A lone phenylalanine stands out on one helix of this target, an aromatic, oily side chain with glutamates and an aspartate for neighbours. The target is a HicB family antitoxin from Ignavibacteriota, of the type II toxin-antitoxin class, in which the antitoxin protein neutralises its partner toxin. The binder is an antibody Fv, with a heavy chain (HC) and a light chain (LC). Every structure and every outcome described here is a computed prediction, and nothing has been measured.

Target sequence: MEYLIIIEKSKTGYSAYPPDLPGVGVTGKTKKLVLALIKEAIEFHLEDIYSSGKKIPKPKNEAATVTVKIKAA

Starting binder sequence: VH: EVQLVESGGGLVKPGGSLRLSCAASGFTFNKYKMSWVRQTPEKRLEWVATITGLGVNTYFPDSVQGRFTISRDNAKNSLYLQMNSLRAEDTAVYYCARGGFMTEPSAFSSWGQGTTVTVSS VL: DIVMTQTPLSLSVTPGQPASISCKSSQSLLDEFGVDLLNWYLQKPGQSPQLLIYLADDRASGVPDRFSGSGSGTDFTLKISRVEAEDVGVYYCLQTVEYPLTFGGGTKVEIK

Computed backbone of the complex, before any changes:
């Protein structure tokens, strides 16, 4: 089962979260670190959903990119 | 301070059983995967079992699959290893080890002092 | 199963000199994100193993900067820039990319 992950860069580091699993997210100093942490966080969250007898949310989000032309300031 | 204290080791004859315990403190126990790792007399390290934070999933190598059971009691901050049908090759020091979560994604980030299991006829 | 091979089996080092330990895996240790899932541990005499390096090159909390990890894929190296007496012990690598989790055979580091 595959969940989409959004990686955000900030002044102080990185964050990652899966849009299909509300309330799950991690932060860290490097992209490498957040990628390792987000997998652990998702697995724990899915375990918590399962052990509570709730239905595991199905992945439904996709990502795409589009090339656009904009006028430089 | 993270502390892991193993107990329950001893001398047992082949085919016998033993139950190891690990008392944990200094961290939120139910958020971490927990593992047993053993060190043979030849000083080789071998992974033995892993259990997820809420106990939903367990994992074992083929060498112990079907003979060993891992469990946890999150209310008591305790990890257990039930070892059945013991063999001479199970002789080792058994360590309790904490898996990574949230801040350090590393397997076996903290280890106990170990408890010795000797299987001898 | 992923076989982890460490070389050398033992290493005798003059204090203050560098040391280098190799760990080679039978399969790539890269996960789906291109992250190397390789850890290094030190077991000092009479002690339990302790984590030194995770994710191939990240030092664990409290580990001196004279320890460094490098490599990717199947070839990894742990370097000690200046060996001190407290660095004596057995070093192990561990892969965590797939079950069963497997360790290298160990490298004993001694002071001569």
């Amino acid at each position: 089962m595959e969940y989409l992950i959004i990686i955000e860069k900030s002044k102080t580091g990185y964050s990652a979260y899966p849009p299909d699993l509300p309330g799950v997210g991690v932060t860290g100093k490097t992209k490498k670190l957040v990628l390792a942490l987000i997998k652990e966080a998702i697995e724990f969250h899915l375990e918590d959903i399962y052990s509570s007898g709730k239905k595991i949310p199905k992945p439904k989000n996709e990502a795409a990119t589009v090339t656009v032309k904009i006028k430089a300031a | 301070e993270v502390q892991l204290v193993e107990s329950g080791g001893g001398l047992v004859k082949p085919g016998g059983s033993l139950r190891l315990s690990c008392a944990a403190s200094g961290f939120t126990f139910n958020k971490y995967k927990m593992s047993w790792v053993r060190q043979t007399p030849e000083k080789r390290l071998e992974w033995v079992a892993t259990i997820t934070g809420l106990g939903v999933n367990t994992y074992f190598p083929d060498s112990v699959q079907g003979r060993f059971t891992i469990s946890r009691d999150n209310a008591k901050n305790s990890l257990y290893l039930q070892m059945n049908s013991l063999r001479a090759e199970d002789t080792a020091v058994y360590y309790c080890a904490r898996g990574g979560f949230m801040t350090e994604p590393s397997a076996f980030s903290s280890w106990g002092q170990g408890t010795t299991v000797t299987v001898s006829s | 199963d992923i076989v982890m091979t460490q070389t050398p089996l033992s290493l005798s080092v003059t204090p203050g000199q560098p040391a280098s330990i190799s760990c080679k895996s039978s399969q790539s240790l890269l996960d789906e994100f291109g992250v190397d899932l390789l850890n290094w541990y030190l077991q000092k005499p009479g002690q339990s193993p302790q984590l030194l390096i995770y994710l191939a090159d990240d030092r664990a909390s409290g580990v001196p900067d004279r320890f460094s990890g490098s490599g990717s894929g199947t070839d990894f190296t742990l370097k000690i820039s200046r060996v001190e007496a407290e660095d004596v012990g057995v070093y192990y690598c561990l892969q965590t990319v797939e079950y069963p989790l497997t360790f290298g055979g160990g490298t004993k580091v001694e002071i001569k």

Residues are numbered sequentially along each chain, not by an antibody scheme. The phenylalanine is target Phe44. In the starting model the heavy chain covers it and the acidic residues around it: HC Lys33 forms salt bridges with target Glu40 and Glu43, while HC Leu54 packs against Phe44, Glu47 and Asp48. The light chain takes the basic side, with LC Glu32 paired to target Lys39, and LC Asp57 and Asp58 paired to target Lys32. LC Leu55 lies against Lys32 and Ala36.

## Trial 1: HC 32, LC 33 and LC 98

The substitutions are histidine in place of HC Tyr32, leucine in place of LC Phe33 and glutamine in place of LC Glu98. The trio is expected to be a stronger binder than the starting design, and becomes the parent. LC Phe33, in CDR-L1, packs against target Leu35; leucine there reaches both Leu35 and Ile5. Nonpolar contact with nonpolar residues probably suits this spot, but the three changes cannot be separated, and HC 32 and LC 98 have no lasting target contact before or after.

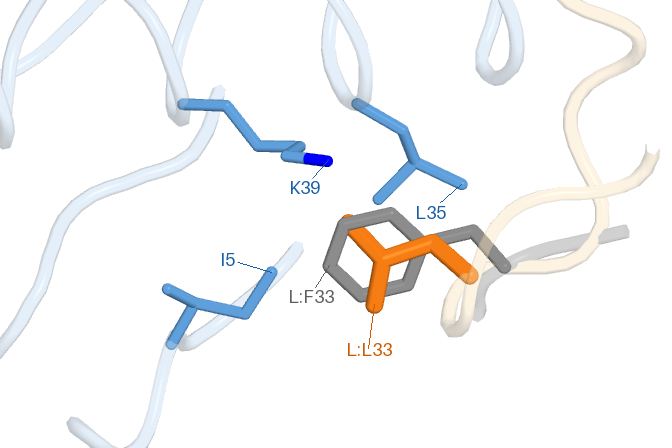
LC Leu33 (orange) in place of Phe33 (gray), near target Ile5, Leu35 and Lys39 (blue). Throughout, dashed lines are the polar contacts of just the one model drawn; the text goes by what most predictions agree on, which may be fewer bonds.

## Trial 2: LC 31

This trial puts leucine in place of LC Asp31, in CDR-L1. Alone, the substitution ranks far lower than the parent, which stays. Neither residue holds a lasting contact with the target, yet neighbouring LC Glu32 loses its salt bridge with target Lys39. The likely reason is charge: an acid beside a lysine is replaced by a neutral, oily side chain. HC Leu54 gains packing on Phe44, which does not make up for it in the prediction.

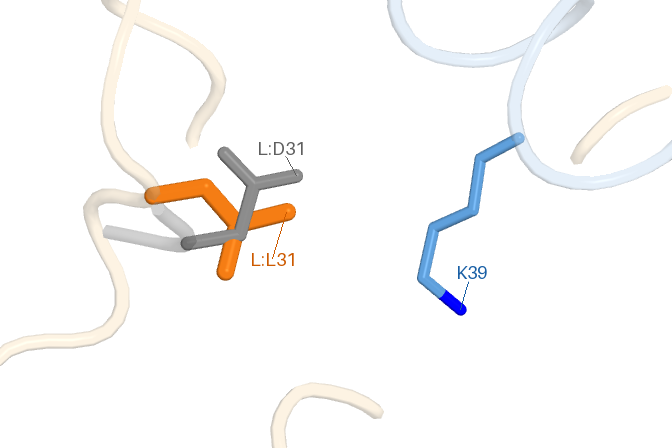
LC Leu31 in place of Asp31, with target Lys39.

## Trial 3: HC 52

Aspartate in place of HC Thr52, in CDR-H2, is the only substitution. It is predicted to weaken binding, and the parent is kept. Threonine hydrogen-bonds to target Glu47. Aspartate still packs there, but brings a negative charge close to another, and repulsion is the probable cost. HC Phe101 also loses its packing on Phe44.

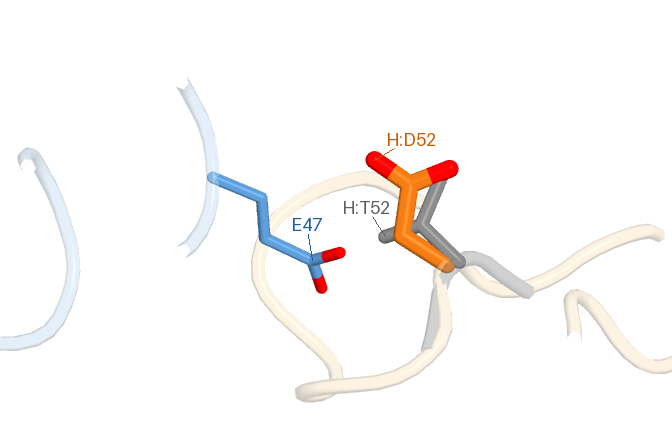
HC Asp52 in place of Thr52, with target Glu47.

## Trial 4: HC 54, LC 32 and LC 55

Three substitutions arrive together: glycine in place of HC Leu54, aspartate in place of LC Glu32 and tyrosine in place of LC Leu55. The combination is expected to be a much weaker binder, so the parent stands. In the parent, HC Leu54 packs on Glu47 and Asp48 and bonds to Glu47 through its backbone, LC Glu32 pairs with Lys39, and LC Leu55 packs on Lys32, Leu33 and Ala36. The model places none of the three replacements convincingly, so the contacts cannot say which one matters most.

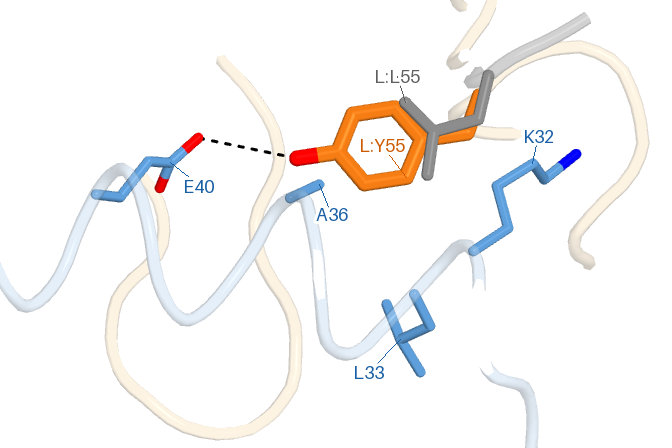
LC Tyr55 in place of Leu55, with target Lys32, Leu33, Ala36 and Glu40.

## Trial 5: HC 101, LC 54 and LC 58

Here tyrosine stands in place of HC Phe101, phenylalanine in place of LC Tyr54 and glycine in place of LC Asp58. The set ranks lower than the parent and is not carried forward. HC Phe101, in CDR-H3, packs against Phe44, whereas tyrosine only grazes Glu40. LC Asp58 gives up its salt bridge with Lys32, since glycine has no charge to offer. LC 54 brushes Leu33 either way. Both losses are plausible causes, and nothing here divides the blame.

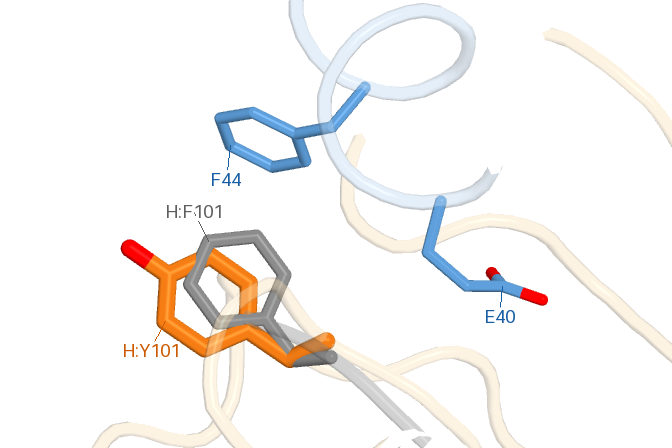
HC Tyr101 in place of Phe101, with target Glu40 and Phe44.

## Trial 6: HC 54, HC 57 and LC 57

The substitutions are phenylalanine in place of HC Leu54, aspartate in place of HC Asn57 and proline in place of LC Asp57. Together they are predicted to weaken binding greatly; the parent remains. The larger aromatic at HC 54 actually touches more of the target, adding Phe44 and Ser51 to Glu47 and Asp48. On the light chain, proline cannot replace the acid's salt bridge with Lys32, and LC Leu55 stops packing on that lysine. That lost charge pair may contribute, though the trial does not isolate it.

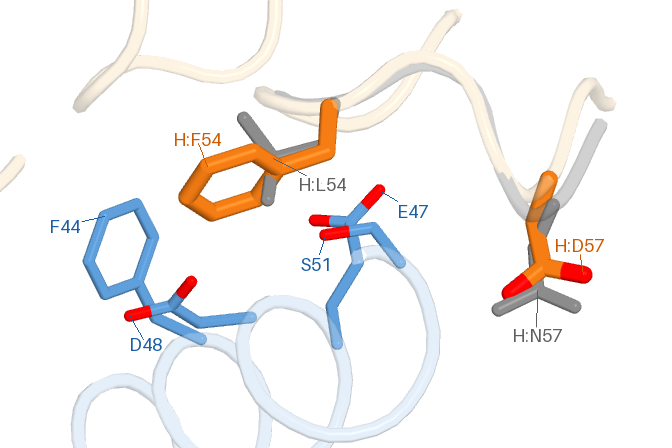
HC Phe54 and Asp57 in place of Leu54 and Asn57, with target Phe44, Glu47, Asp48 and Ser51.

## Trial 7: HC 53, HC 56 and LC 54

Arginine replaces HC Gly53, asparagine replaces HC Val56 and serine replaces LC Tyr54. This version ranks far lower, and the parent holds its place. On paper the heavy chain gains: arginine forms a salt bridge with Asp48, packs on Phe44 and hydrogen-bonds to that residue's backbone, while asparagine adds a hydrogen bond to Ser51. Elsewhere, HC Lys31 and Phe101 lose their packing on Phe44, and LC Asp58 loses Lys32. The new contacts evidently do not compensate in the prediction, but which substitution is responsible stays open.

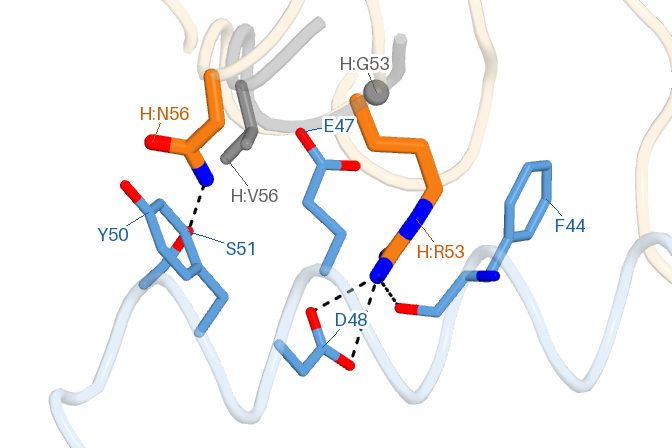
HC Arg53 and Asn56 in place of Gly53 and Val56, with target Phe44, Glu47, Asp48, Tyr50 and Ser51.

## Trial 8: HC 54

Lysine in place of HC Leu54 is tried by itself. It ranks level with the parent, which is retained. Lysine keeps the backbone hydrogen bond to Glu47 and the packing on Glu47 and Asp48, then adds packing on Phe44 and a salt bridge with Asp48. A positive charge fits these acidic surroundings, but the extra contacts bring no predicted gain.

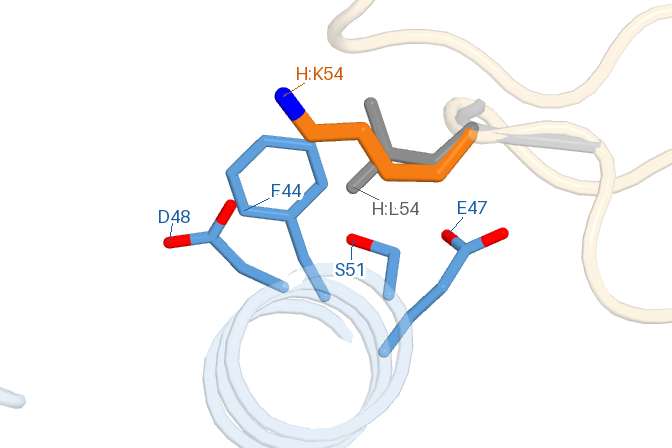
HC Lys54 in place of Leu54, with target Phe44, Glu47, Asp48 and Ser51.

## Trial 9: HC 102, LC 57 and LC 58

Valine takes the place of HC Met102, tyrosine that of LC Asp57 and glutamine that of LC Asp58. The trio is expected to be a much weaker binder, and the parent is unchanged. HC 102 packs on target Ala41 with either side chain. Both light-chain acids lose their salt bridges with Lys32, and LC Leu55 lets go of the same lysine. Removing two negative charges facing a lysine is a likely contributor, though HC Phe101 also leaves Phe44.

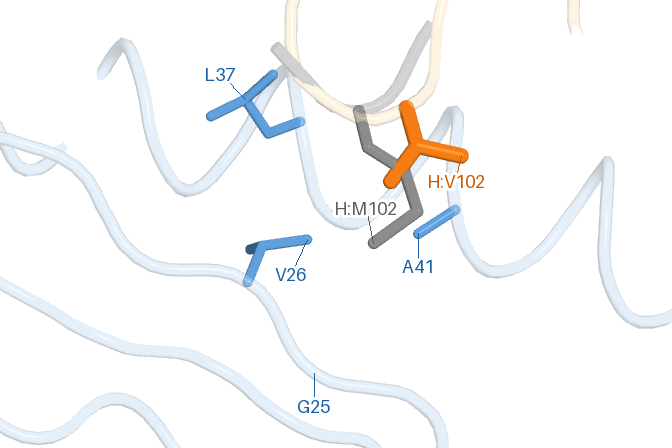
HC Val102 in place of Met102, with target Gly25, Val26, Leu37 and Ala41.

## Trial 10: HC 30, HC 31 and LC 55

This trial combines aspartate in place of HC Asn30, valine in place of HC Lys31 and glutamate in place of LC Leu55. It ranks far below the parent, which carries on. HC Asn30 only brushes Phe44, HC Lys31 packs on it, and LC Leu55 packs on Lys32, Leu33 and Ala36. None of the new residues is placed with confidence. A charged side chain may suit the partly nonpolar LC 55 site poorly, but the contacts cannot confirm it.

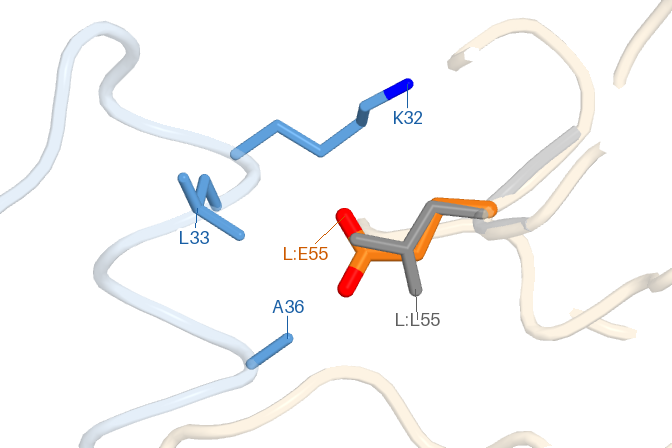
LC Glu55 in place of Leu55, laid onto the earlier design's pose, with target Lys32, Leu33 and Ala36.

## Trial 11: HC 53

Alanine in place of HC Gly53, in CDR-H2, is a single small substitution. It is predicted to strengthen binding and becomes part of the parent. The backbone hydrogen bond to Glu47 survives, and the added methyl group packs on Phe44, a plausible source of the gain. HC Leu54 also picks up packing on Phe44, while HC Lys31 gives its own up.

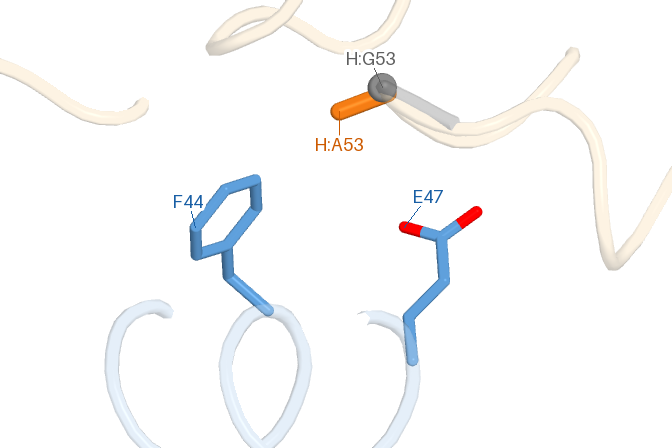
HC Ala53 in place of Gly53, with target Phe44 and Glu47.

## Trial 12: LC 57

Serine in place of LC Asp57 is the sole substitution. No real difference from the parent is expected, and the parent stays. The salt bridge with Lys32 becomes a hydrogen bond to the same lysine. A small polar side chain seems able to stand in for the acid here.

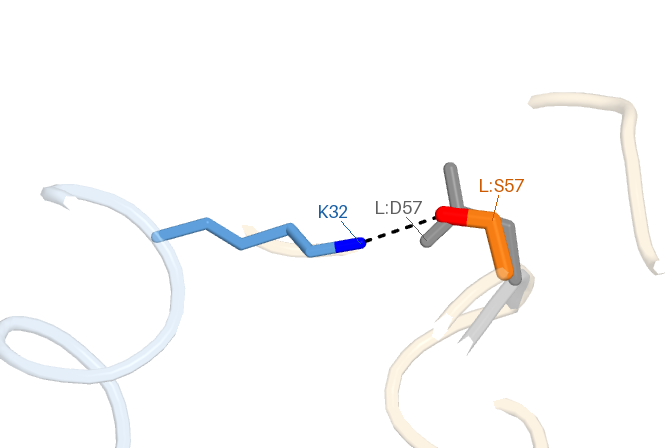
LC Ser57 in place of Asp57, with target Lys32.

## Trial 13: HC 52, HC 53 and HC 57

Lysine in place of HC Thr52, tyrosine in place of HC Ala53 and glutamine in place of HC Asn57 are made together. The result ranks far lower than the parent, which is kept. Lysine swaps the hydrogen bond to Glu47 for a salt bridge with Glu43, and tyrosine packs on Phe44 and Glu47 and hydrogen-bonds to Glu40. In exchange, HC Leu54 loses Phe44 and HC Val56 loses its packing on Glu47. The bulkier side chains may disturb their neighbours, but their effects cannot be told apart.

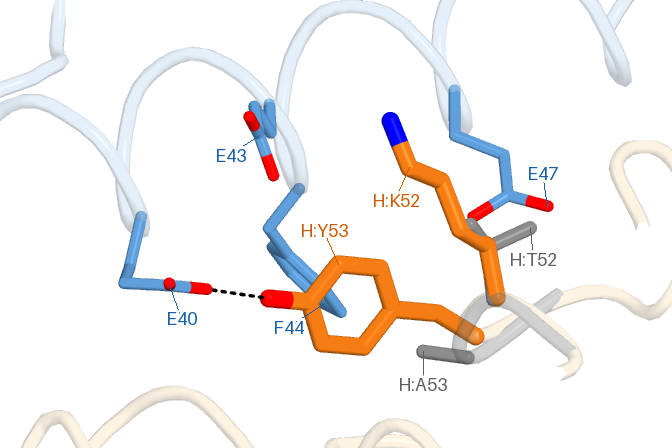
HC Lys52 and Tyr53 in place of Thr52 and Ala53, with target Glu40, Glu43, Phe44 and Glu47.

## Trial 14: HC 101

Asparagine in place of HC Phe101 is tested alone. It is expected to be a stronger binder and is carried forward. In this parent, phenylalanine packs on Glu40 and Ala41; asparagine merely grazes Leu37 and Glu40. HC Lys31 regains its packing on Phe44, but the contacts as a whole do not explain the improvement.

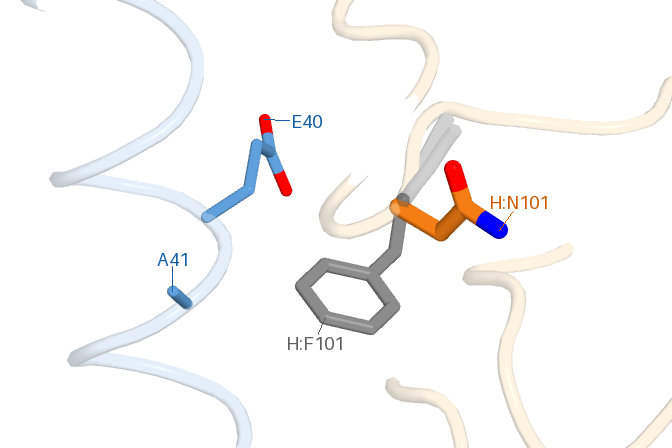
HC Asn101 in place of Phe101, with target Glu40 and Ala41.

## Trial 15: HC 101, HC 106 and LC 37

Phenylalanine returns in place of HC Asn101, alongside glycine in place of HC Ser106 and tyrosine in place of LC Leu37. The combination ranks higher than the parent and replaces it. Phenylalanine now packs on Phe44, an aromatic match, and glycine's backbone hydrogen-bonds to Glu40. LC Tyr37 lightly touches Ala36 and Lys39. HC Met102 shifts from Ala41 to Val26, while HC Lys33 loses its salt bridge with Glu40. The gain belongs to the group, not to any one member.

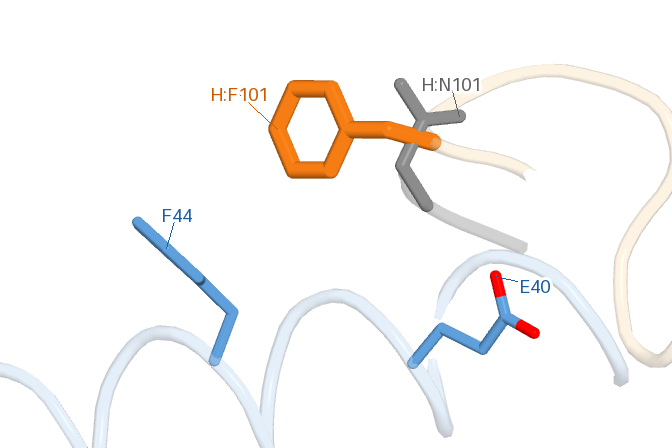
HC Phe101 in place of Asn101, with target Glu40 and Phe44.

## Trial 16: HC 56

Glycine in place of HC Val56 is the only substitution. It ranks about even with the parent, which remains. The backbone hydrogen bond to Glu47 persists, though the side-chain packing on Glu47 and Tyr50 disappears. That packing therefore seems to add little in the prediction.

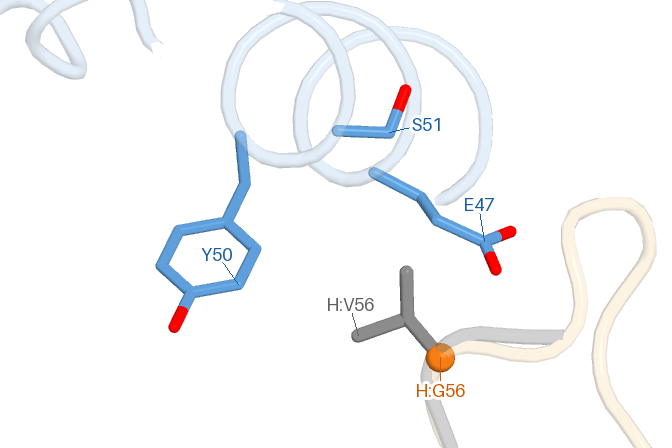
HC Gly56 in place of Val56, with target Glu47, Tyr50 and Ser51.

## The overall best

The best design is the one formed in Trial 15, predicted to be a far stronger binder than the start. It differs at HC His32, Ala53 and Gly106, and at LC Leu33, Tyr37 and Gln98; HC 101 is phenylalanine, as it was at the outset.

Final binder sequence: VH: EVQLVESGGGLVKPGGSLRLSCAASGFTFNKHKMSWVRQTPEKRLEWVATITALGVNTYFPDSVQGRFTISRDNAKNSLYLQMNSLRAEDTAVYYCARGGFMTEPGAFSSWGQGTTVTVSS VL: DIVMTQTPLSLSVTPGQPASISCKSSQSLLDELGVDYLNWYLQKPGQSPQLLIYLADDRASGVPDRFSGSGSGTDFTLKISRVEAEDVGVYYCLQTVQYPLTFGGGTKVEIK

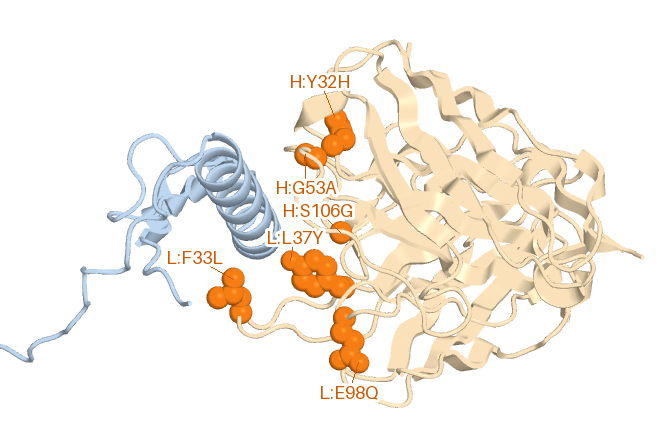
The whole final complex, target pale blue and binder pale orange, with side chains that differ from the start as orange spheres.

## What this target wants from a binder

The predictions favor a heavy chain that covers Phe44 while respecting the acids around it. HC 53 favors alanine: small enough to keep the backbone bond to Glu47, yet able to touch Phe44. Arginine and tyrosine there appear only in much weaker combinations. HC 52 favors threonine; aspartate alone is unfavorable beside Glu47, and lysine fails only in company. HC 54 accepts leucine or lysine about equally, and HC 56 accepts valine or glycine. HC Lys33, facing Glu43, is never varied, so its value is inferred from charge alone.

HC 101 resists a simple rule. Asparagine beats phenylalanine in one setting, and phenylalanine ranks higher again when it arrives with HC Gly106 and LC Tyr37.

On the light chain, the predictions favor acids facing the lysines. LC Asp31 has the clearest support, near Lys39. Near Lys32, LC Asp57 can become serine without apparent cost, while changes at LC Asp58 occur only in weaker combinations. Leucine looks suitable at LC 33 and LC 55, with the doubt that neither was tested alone.

What to avoid is new negative charge near Glu47, loss of negative charge near Lys39, and trust in contact gains by themselves: several substitutions that add contacts bring no predicted improvement.